Designing a minibinder for a Streptomyces divalent cation tolerance protein

The target is a divalent cation tolerance protein from an unclassified Streptomyces. Its binding site is a long run of strands and loops near the C-terminus, together with part of a helix.

Target sequence: MTEPEDGTEYVQLSIATPEREQAVALARGTVQGRLAVGSQVIGPVVSMFWHLGEFGEREEWRLLLTTTFEQYPELEKYLLEHHPWDNPEVVITGEIQVFRLPYPS

Starting binder, 78 residues: GPEYFELRSPFTLIRKYLPDDEVVDILSGEVRATREEAEVFIRYLRENYDVISIELEQDEEDPNLYIVRYRVIRRYRR

The two are predicted to dock like this:
């Protein structure tokens, strides 16, 4: 499995699950599969939201993952494929988004 | 030298997966760039995203540099 090199750029991902065991399974699978260098499960948390014009409130567990910028697309693919609901929200934050643009003439 | 330049940005991406395989990306961040690089970057954002906001400010430490703070959104089908 790939070891990070000097200058490696890391990103964090955040995603929620409705049950603790789901978040733990994702955390375990992503680290054992070397898609994430680390994963943490936080919860329970209470989430308030609006859905289709209705106010909602539920307990959920938030999964926090750290991976490299290069690995993150594969990590996200795994999370989407194994996530218990069809329409998750994934929050990704990082120090580096690289834009490659033509020089002005 | 190369015909391209790179801009590095701290960023946040919120990716919402929606019914019918639709995806909404809300991307925000900032870049530090020369005036010419900033103009190219802003054009790139307008060509590739719907713009929620773009702010351009001169860097406090280097008058030849600018900070572009952006928030953009894009909807697509995966």
């Amino acid at each position: 499995m790939t070891e990070p090199e000097d200058g490696t750029e890391y990103v964090q991902l955040s995603i929620a699950t409705p049950e603790r065991e789901q978040a733990v399974a994702l955390a375990r699978g992503t680290v054992q599969g070397r898609l994430a260098v680390g994963s943490q499960v936080i919860g329970p948390v209470v989430s308030m939201f609006w859905h289709l014009g209705e106010f909602g409130e539920r307990e959920e567990w938030r999964l926090l993952l750290t991976t490299t910028f290069e690995q993150y697309p594969e990590l996200e693919k795994y999370l989407l494929e194994h996530h218990p609901w069809d329409n998750p929200e994934v929050v990704i934050t990082g120090e580096i988004q690289v834009f490659r643009l033509p020089y002005p003439s | 030298g190369p015909e391209y330049f790179e801009l590095r940005s701290p960023f946040t991406l919120i990716r919402k997966y929606l019914p019918d395989d639709e995806v909404v990306d809300i991307l925000s961040g900032e870049v530090r760039a020369t005036r010419e690089e900033a103009e190219v970057f802003i054009r790139y954002l307008r060509e590739n995203y719907d713009v929620i906001s773009i702010e351009l400010e001169q860097d406090e430490e280097d008058p030849n540099l600018y900070i572009v703070r952006y928030r953009v959104i894009r909807r697509y089908r995966r």

Every structure and binding effect described here comes from computation, not measurement. Each design adds mutations to the baseline, the best binder so far. Mutated residues always belong to the binder, and the partners they contact belong to the target.

What happens on changing phenylalanine 11 to threonine, glutamate 36 to phenylalanine and tyrosine 70 to isoleucine? Phe11, in the second strand, nestles among target residues including Phe69, Ile92 and Ile96. Glu36 touches target Pro104, and Tyr70 meets Phe99.

Result: The design is predicted to bind far worse and has no reliable pose. Losing two aromatic contacts may contribute, but the mutations cannot be separated.

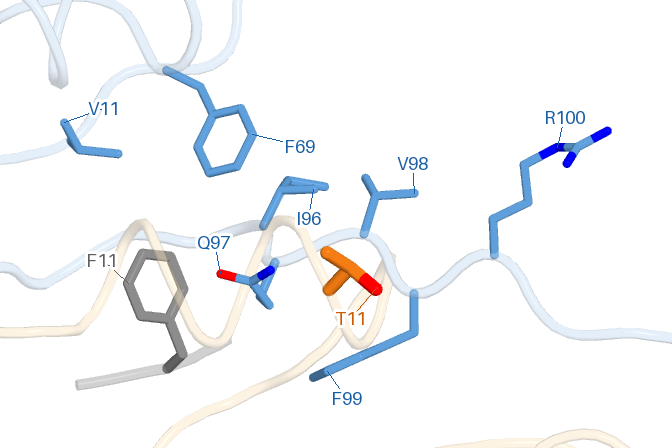
Phenylalanine 11 to threonine, overlaid on the baseline pose near target Phe69 and Ile96, with the old side chain gray, the new one orange and target residues blue. In every panel, a dashed line is a polar contact in that particular model; some don't hold up in repeat predictions, and the text doesn't count them.

What about tyrosine 4 to isoleucine, phenylalanine 5 to valine and arginine 15 to lysine? The two first-strand rings cover target Arg100 through Tyr103, while Arg15 forms a salt bridge with target Glu76.

Result: The mutations are predicted to be tolerated, with about the same rank, so the baseline stays. Ile4 still touches Arg100, Val5 touches Tyr103, and Lys15 meets Glu76 without the salt bridge. Backbone hydrogen bonds to Leu101 and Val90 survive, suggesting that strand pairing matters more here than these exact side chains.

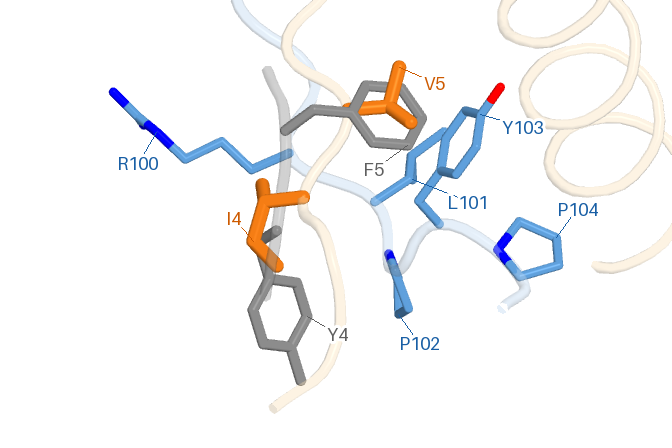
Phenylalanine 5 to valine and tyrosine 4 to isoleucine, beside target Arg100 through Pro104.

How does the binder respond to serine 9 to isoleucine, proline 10 to alanine and leucine 13 to alanine? Loop residues Ser9 and Pro10 meet target Gln97 and Glu95, respectively. Leu13 holds Ile92 through both backbone and side chain.

Result: Predicted affinity decreases, and the binder's placement is uncertain. An altered loop shape or a lost hydrophobic contact could be responsible.

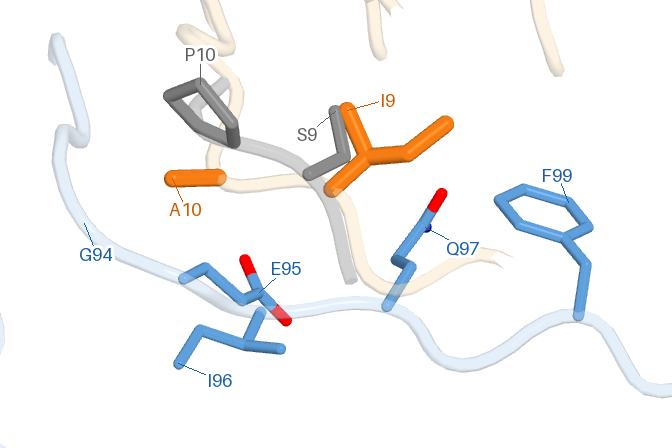
Serine 9 to isoleucine and proline 10 to alanine, near target Glu95 and Gln97.

What follows from phenylalanine 5 to methionine, isoleucine 14 to glutamate and tyrosine 17 to tryptophan? Phe5 lies along target Leu101 to Tyr103, Ile14 touches Glu89 and Val91, and Tyr17 hydrogen-bonds to target Glu76.

Result: This design ranks worse, without a dependable pose. Glu14 may repel target Glu89, and tryptophan lacks tyrosine's hydrogen-bonding hydroxyl.

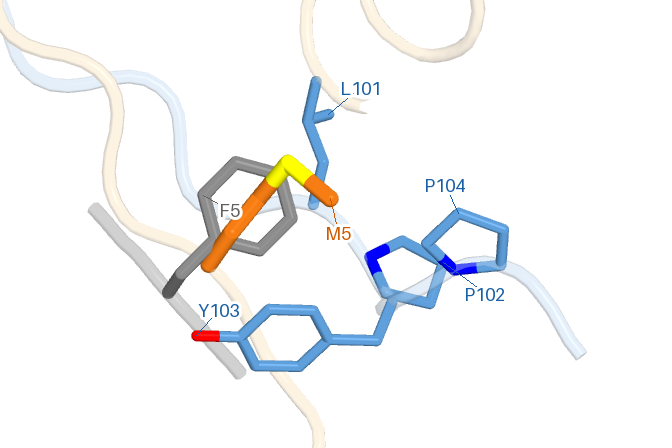
Phenylalanine 5 to methionine, beside target Leu101 and Tyr103.

What comes of phenylalanine 11 to glutamine, isoleucine 14 to threonine and tyrosine 76 to tryptophan? Phe11 occupies the hydrophobic patch around target Ile92, and Ile14 lies against Glu89 and Val91. Binder Tyr76 has no lasting partner.

Result: The design is predicted to bind better, and all three mutations enter the baseline. Gln11 touches Gln97 and pairs its backbone with Glu95, Thr14 keeps only Glu89, and Trp76 makes no steady contact. Polar side chains may suit this strand, although no single mutation can take the credit.

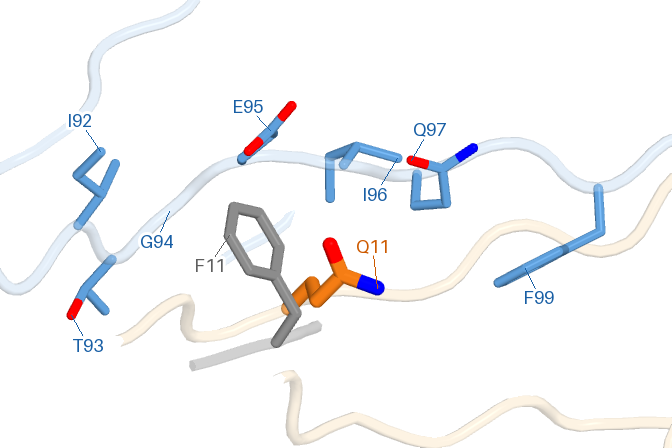
Phenylalanine 11 to glutamine, alongside target Ile92 through Gln97.

How do lysine 16 to glutamate, phenylalanine 41 to tryptophan and tyrosine 49 to phenylalanine fare? Lys16 rests against target Glu89, helix residue Phe41 covers Phe99 and Leu101, and Tyr49 grazes Phe99.

Result: Predicted affinity decreases sharply, and no convincing pose emerges. Plausible causes are like charges meeting at Glu89 and an oversized ring at position 41.

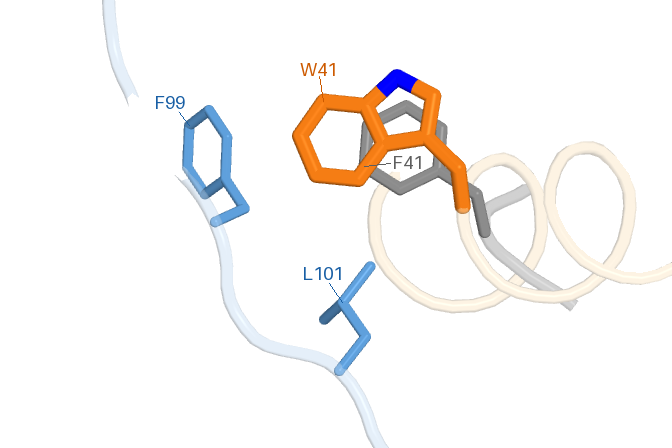
Phenylalanine 41 to tryptophan, by target Phe99 and Leu101.

What is the effect of glutamine 11 to phenylalanine, threonine 14 to proline and tyrosine 70 to phenylalanine? Gln11 contacts target Glu95 and Gln97, Thr14 meets Glu89, and Tyr70 touches Phe99.

Result: The combination is predicted to be very damaging, leaving the pose unresolved. Proline is a natural suspect, since its constrained backbone and missing amide hydrogen tend to disrupt strands.

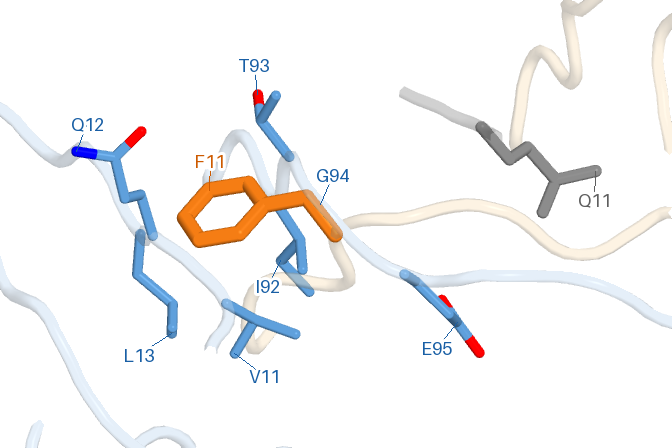
Glutamine 11 to phenylalanine, overlaid on the baseline pose near target Ile92 through Glu95.

What if the mutations are glutamate 3 to proline, phenylalanine 5 to tyrosine and glutamate 36 to glutamine? Glu3 and Phe5 make backbone hydrogen bonds to target Tyr103 and Leu101, while Glu36 leans on Pro104.

Result: The design ranks far worse. The binder shifts, Pro3 and Gln36 have no stable partners, and Tyr5 only brushes Gln97. The first strand seems to lose its alignment, perhaps because proline disturbs the backbone pairing.

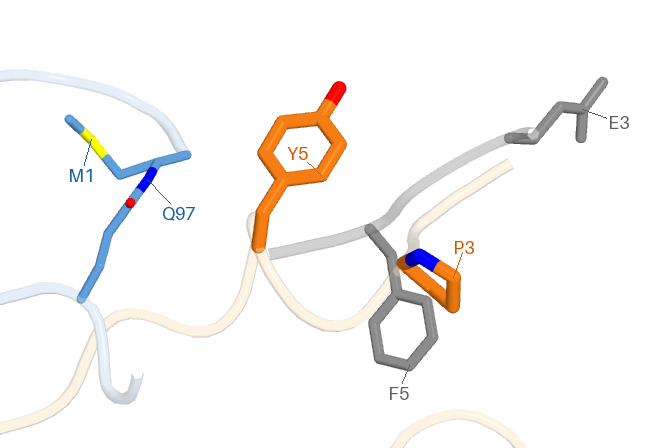
Phenylalanine 5 to tyrosine and glutamate 3 to proline, with the old binder overlaid on the new pose near target Met1 and Gln97.

Where do proline 10 to alanine, leucine 13 to alanine and glutamate 36 to aspartate lead? These residues touch target Ile96, Ile92 and Pro104, respectively.

Result: The binder is predicted to bind worse. Ala13 keeps the backbone bond to Ile92 but loses the side-chain contact, Ala10 skims the target, and Asp36 lets go of Pro104. The shorter side chains probably give up more than new contacts at binder Arg15 and Tyr17 recover.

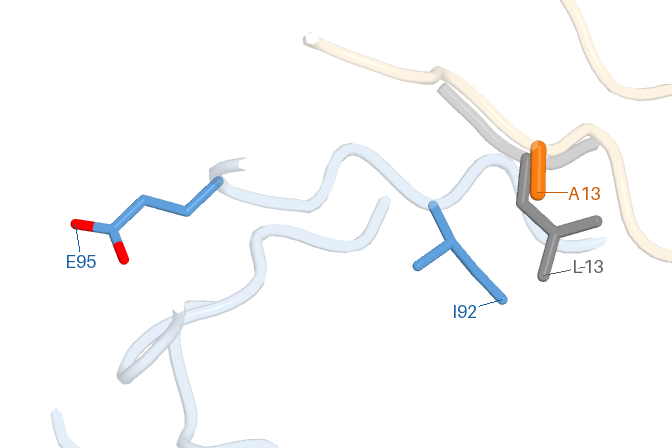
Leucine 13 to alanine, near target Ile92 and Glu95.

What do glutamate 3 to leucine, tyrosine 17 to valine and phenylalanine 41 to leucine do? Glu3 pairs with target Tyr103, Tyr17 reaches target Glu76, Leu80 and Asn87, and Phe41 sits on Phe99 and Leu101.

Result: There is a large decrease in predicted affinity, with no trustworthy pose. Valine cannot supply tyrosine's reach or hydroxyl, and removing both rings may loosen separate parts of the interface.

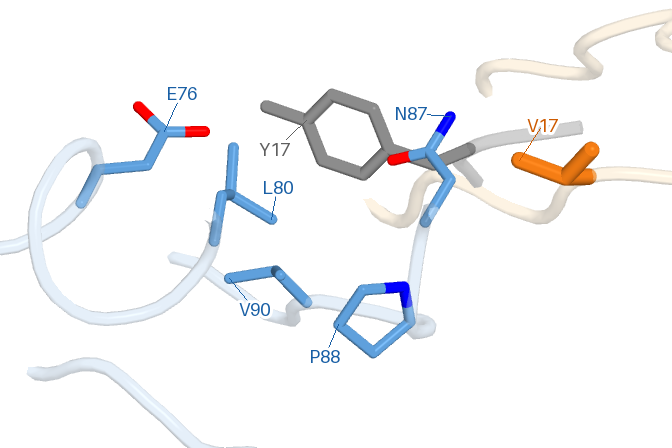
Tyrosine 17 to valine, among target Glu76, Leu80 and Asn87.

How about glutamate 3 to methionine, phenylalanine 5 to aspartate and phenylalanine 41 to tryptophan? All three original residues contact the target between Phe99 and Tyr103.

Result: This set is predicted to be damaging. The binder moves, Met3 and Asp5 disengage, Tyr4 loses its partners, and Trp41 meets target Val98. Aspartate, charged and poor at forming strands, is probably ill suited beside Leu101.

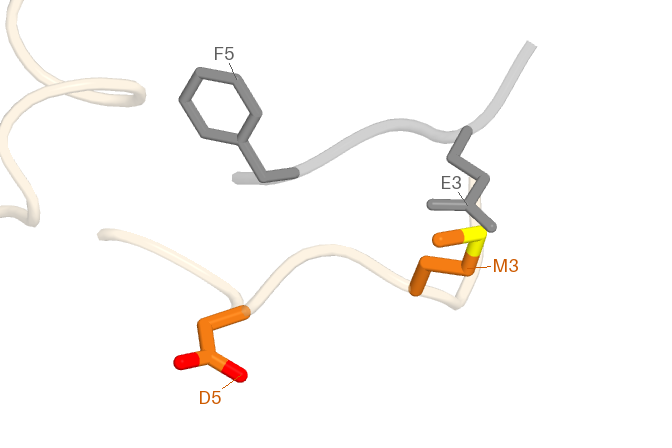
Phenylalanine 5 to aspartate and glutamate 3 to methionine, with the old binder overlaid on the new pose.

What changes with serine 9 to glycine, threonine 14 to isoleucine and tyrosine 49 to phenylalanine? Ser9 bonds to the backbone of target Gln97 and touches Phe99. Thr14 meets Glu89, and Tyr49 just reaches Phe99.

Result: It ranks worse. Ile14 regains Val91, but Gly9 makes only glancing contact and Phe49 nothing steady. Glycine may leave the loop too flexible.

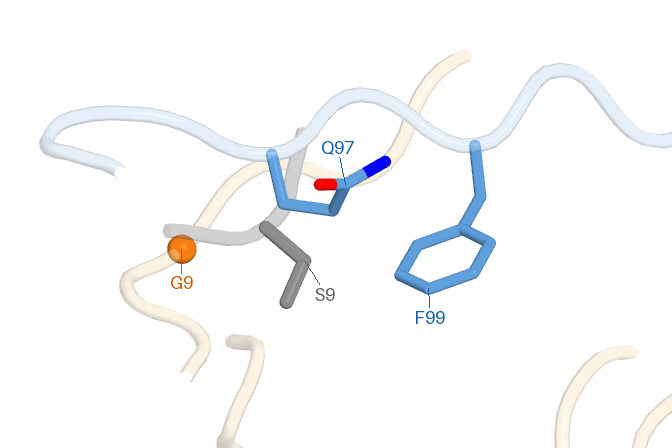
Serine 9 to glycine, beside target Gln97 and Phe99.

What happens with threonine 12 to aspartate, tyrosine 44 to phenylalanine and tyrosine 70 to valine? Thr12 lightly contacts target Val91 to Thr93. Both tyrosines press against Phe99, and Tyr44 also reaches Leu101.

Result: The design is predicted to bind much worse and cannot be placed with confidence. A charge in the pairing strand or thinner cover for Phe99 could explain it.

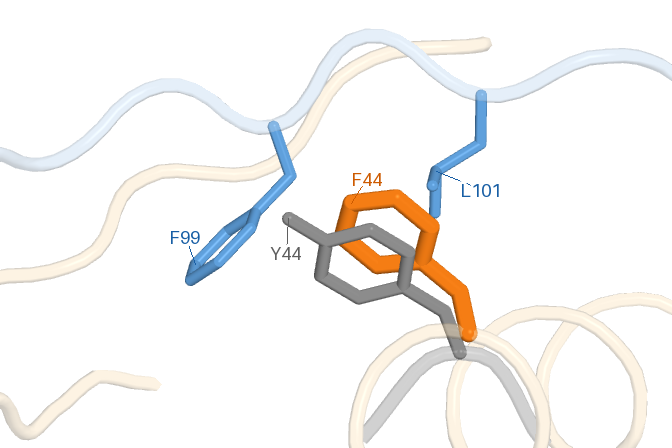
Tyrosine 44 to phenylalanine, overlaid on the baseline pose by target Phe99 and Leu101.

How does the interface take phenylalanine 5 to isoleucine, phenylalanine 41 to tryptophan and tyrosine 44 to phenylalanine? All three touch target Leu101, and the two helix residues share Phe99.

Result: Predicted affinity decreases steeply. Ile5 retains its backbone bond and its contact with Leu101, but Trp41 loses hold of the target and Phe44 scarcely reaches Leu101. This points to the helix as the likelier problem, even though both replacements are aromatic.

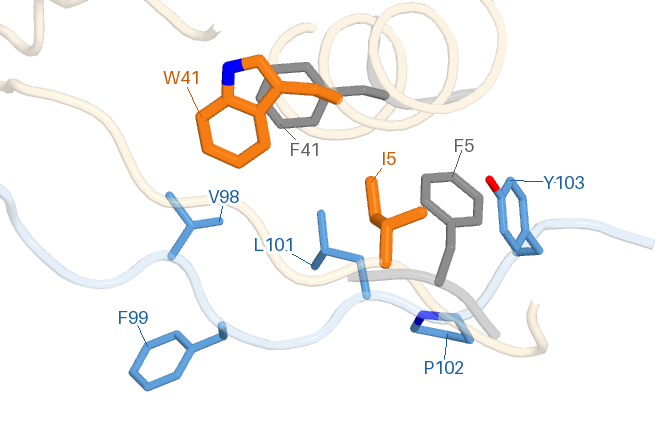
Phenylalanine 5 to isoleucine and phenylalanine 41 to tryptophan, near target Phe99, Leu101 and Tyr103.

What about serine 9 to isoleucine, leucine 13 to alanine and isoleucine 26 to glycine? Ser9 meets target Gln97 and Phe99, and Leu13 holds Ile92. Ile26, in the third strand, has no regular target contact.

Result: The design ranks far worse, with its pose in doubt. Besides the smaller side chain facing Ile92, glycine in a strand may weaken the binder's own fold.

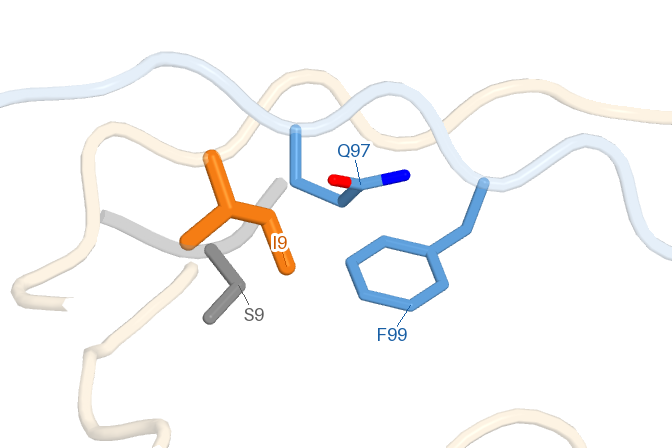
Serine 9 to isoleucine, next to target Gln97 and Phe99.

What follows from phenylalanine 5 to serine, arginine 8 to valine and glutamate 36 to aspartate? Phe5 spans target Leu101 to Tyr103, loop residue Arg8 touches Ile96, and Glu36 meets Pro104.

Result: These mutations are predicted to be highly damaging. Ser5 keeps only its backbone bond, Val8 contacts Glu95, and Asp36 loses Pro104. A new salt bridge from binder Glu6 to target Arg100 apparently cannot replace the lost packing.

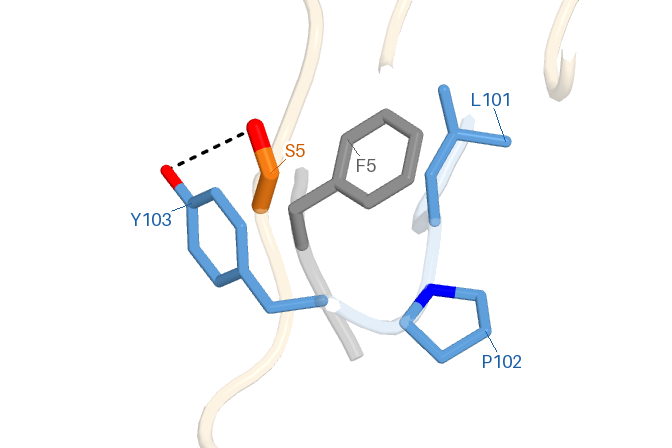
Phenylalanine 5 to serine, beside target Leu101 through Tyr103.

What is the effect of leucine 18 to glutamine, isoleucine 26 to threonine and glutamate 55 to arginine? Leu18, in the second strand, grazes target Asn87. The others, in the third and fourth strands, lack steady target partners.

Result: Predicted affinity increases, and this design becomes the baseline. The new residues engage the target no more than the old ones, so their contacts do not explain the gain. Elsewhere, Arg8 gains a salt bridge to Glu95 and Gln11 a backbone bond to Gly94, while Ser9 and Pro10 lose contacts, so the effect may be indirect.

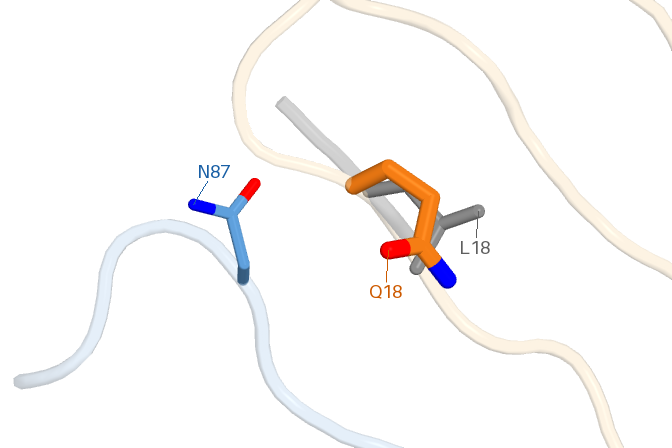
Leucine 18 to glutamine, near target Asn87.

How do proline 2 to lysine, glutamine 11 to phenylalanine and lysine 16 to leucine fare? Pro2 has no settled partner, Gln11 now hydrogen-bonds to the target backbone at Gly94, Ile96 and Gln97, and Lys16 touches Glu89.

Result: The design is predicted to bind far worse. Phe11 returns to target Phe69 and Ile92, Leu16 still meets Glu89, and Lys2 brushes Pro102 and Ser105. Likely costs are the loss of glutamine's side-chain hydrogen bonds and of the positive charge beside Glu89.

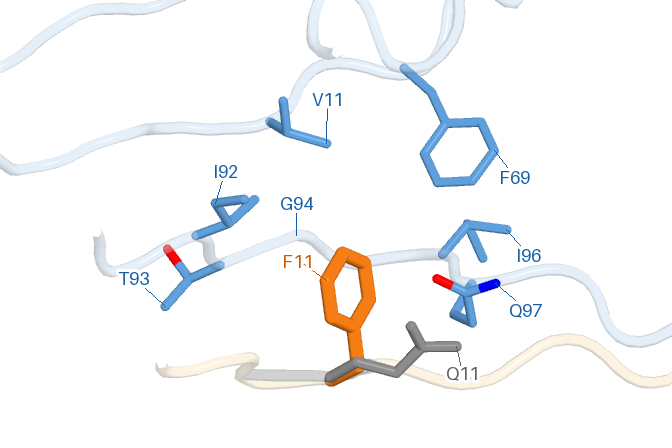
Glutamine 11 to phenylalanine, among target Phe69, Ile92, Ile96 and Gln97.

The best design overall carries six mutations: phenylalanine 11 to glutamine, isoleucine 14 to threonine, leucine 18 to glutamine, isoleucine 26 to threonine, glutamate 55 to arginine and tyrosine 76 to tryptophan. It is predicted to bind far better than the start, with a confidently modelled interface.

Its sequence: GPEYFELRSPQTLTRKYQPDDEVVDTLSGEVRATREEAEVFIRYLRENYDVISIRLEQDEEDPNLYIVRYRVIRRWRR

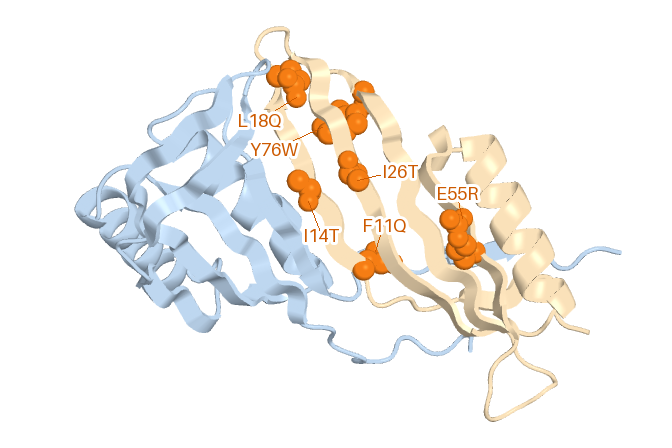
The final complex, with the target pale blue, the binder pale orange and side chains that differ from the start as orange spheres.

The predictions favor a binder that pairs its backbone with the target along two strands. Binder positions 3, 5 and 7 bond to target Tyr103, Leu101 and Phe99, and positions 11, 13 and 15 to Gly94, Ile92 and Val90.

Side-chain preferences are inferences, because the mutations come in groups. Position 5 appears to need a hydrophobic residue, though not necessarily a ring, and position 13 a leucine-sized one that reaches target Ile92. Binder Phe41, Tyr44 and Tyr70 are favored around target Phe99, as is Glu36 beside Pro104. Among the polar contacts, the predictions favor Gln11 against the target backbone, Tyr17 at target Glu76, and positive side chains at positions 8, 15 and 16 facing target glutamates.

The predictions argue against proline in the pairing segments, glycine at 9 or 26, acidic residues facing target Glu89, small polar residues at 5, alanine at 13 and tryptophan at 41.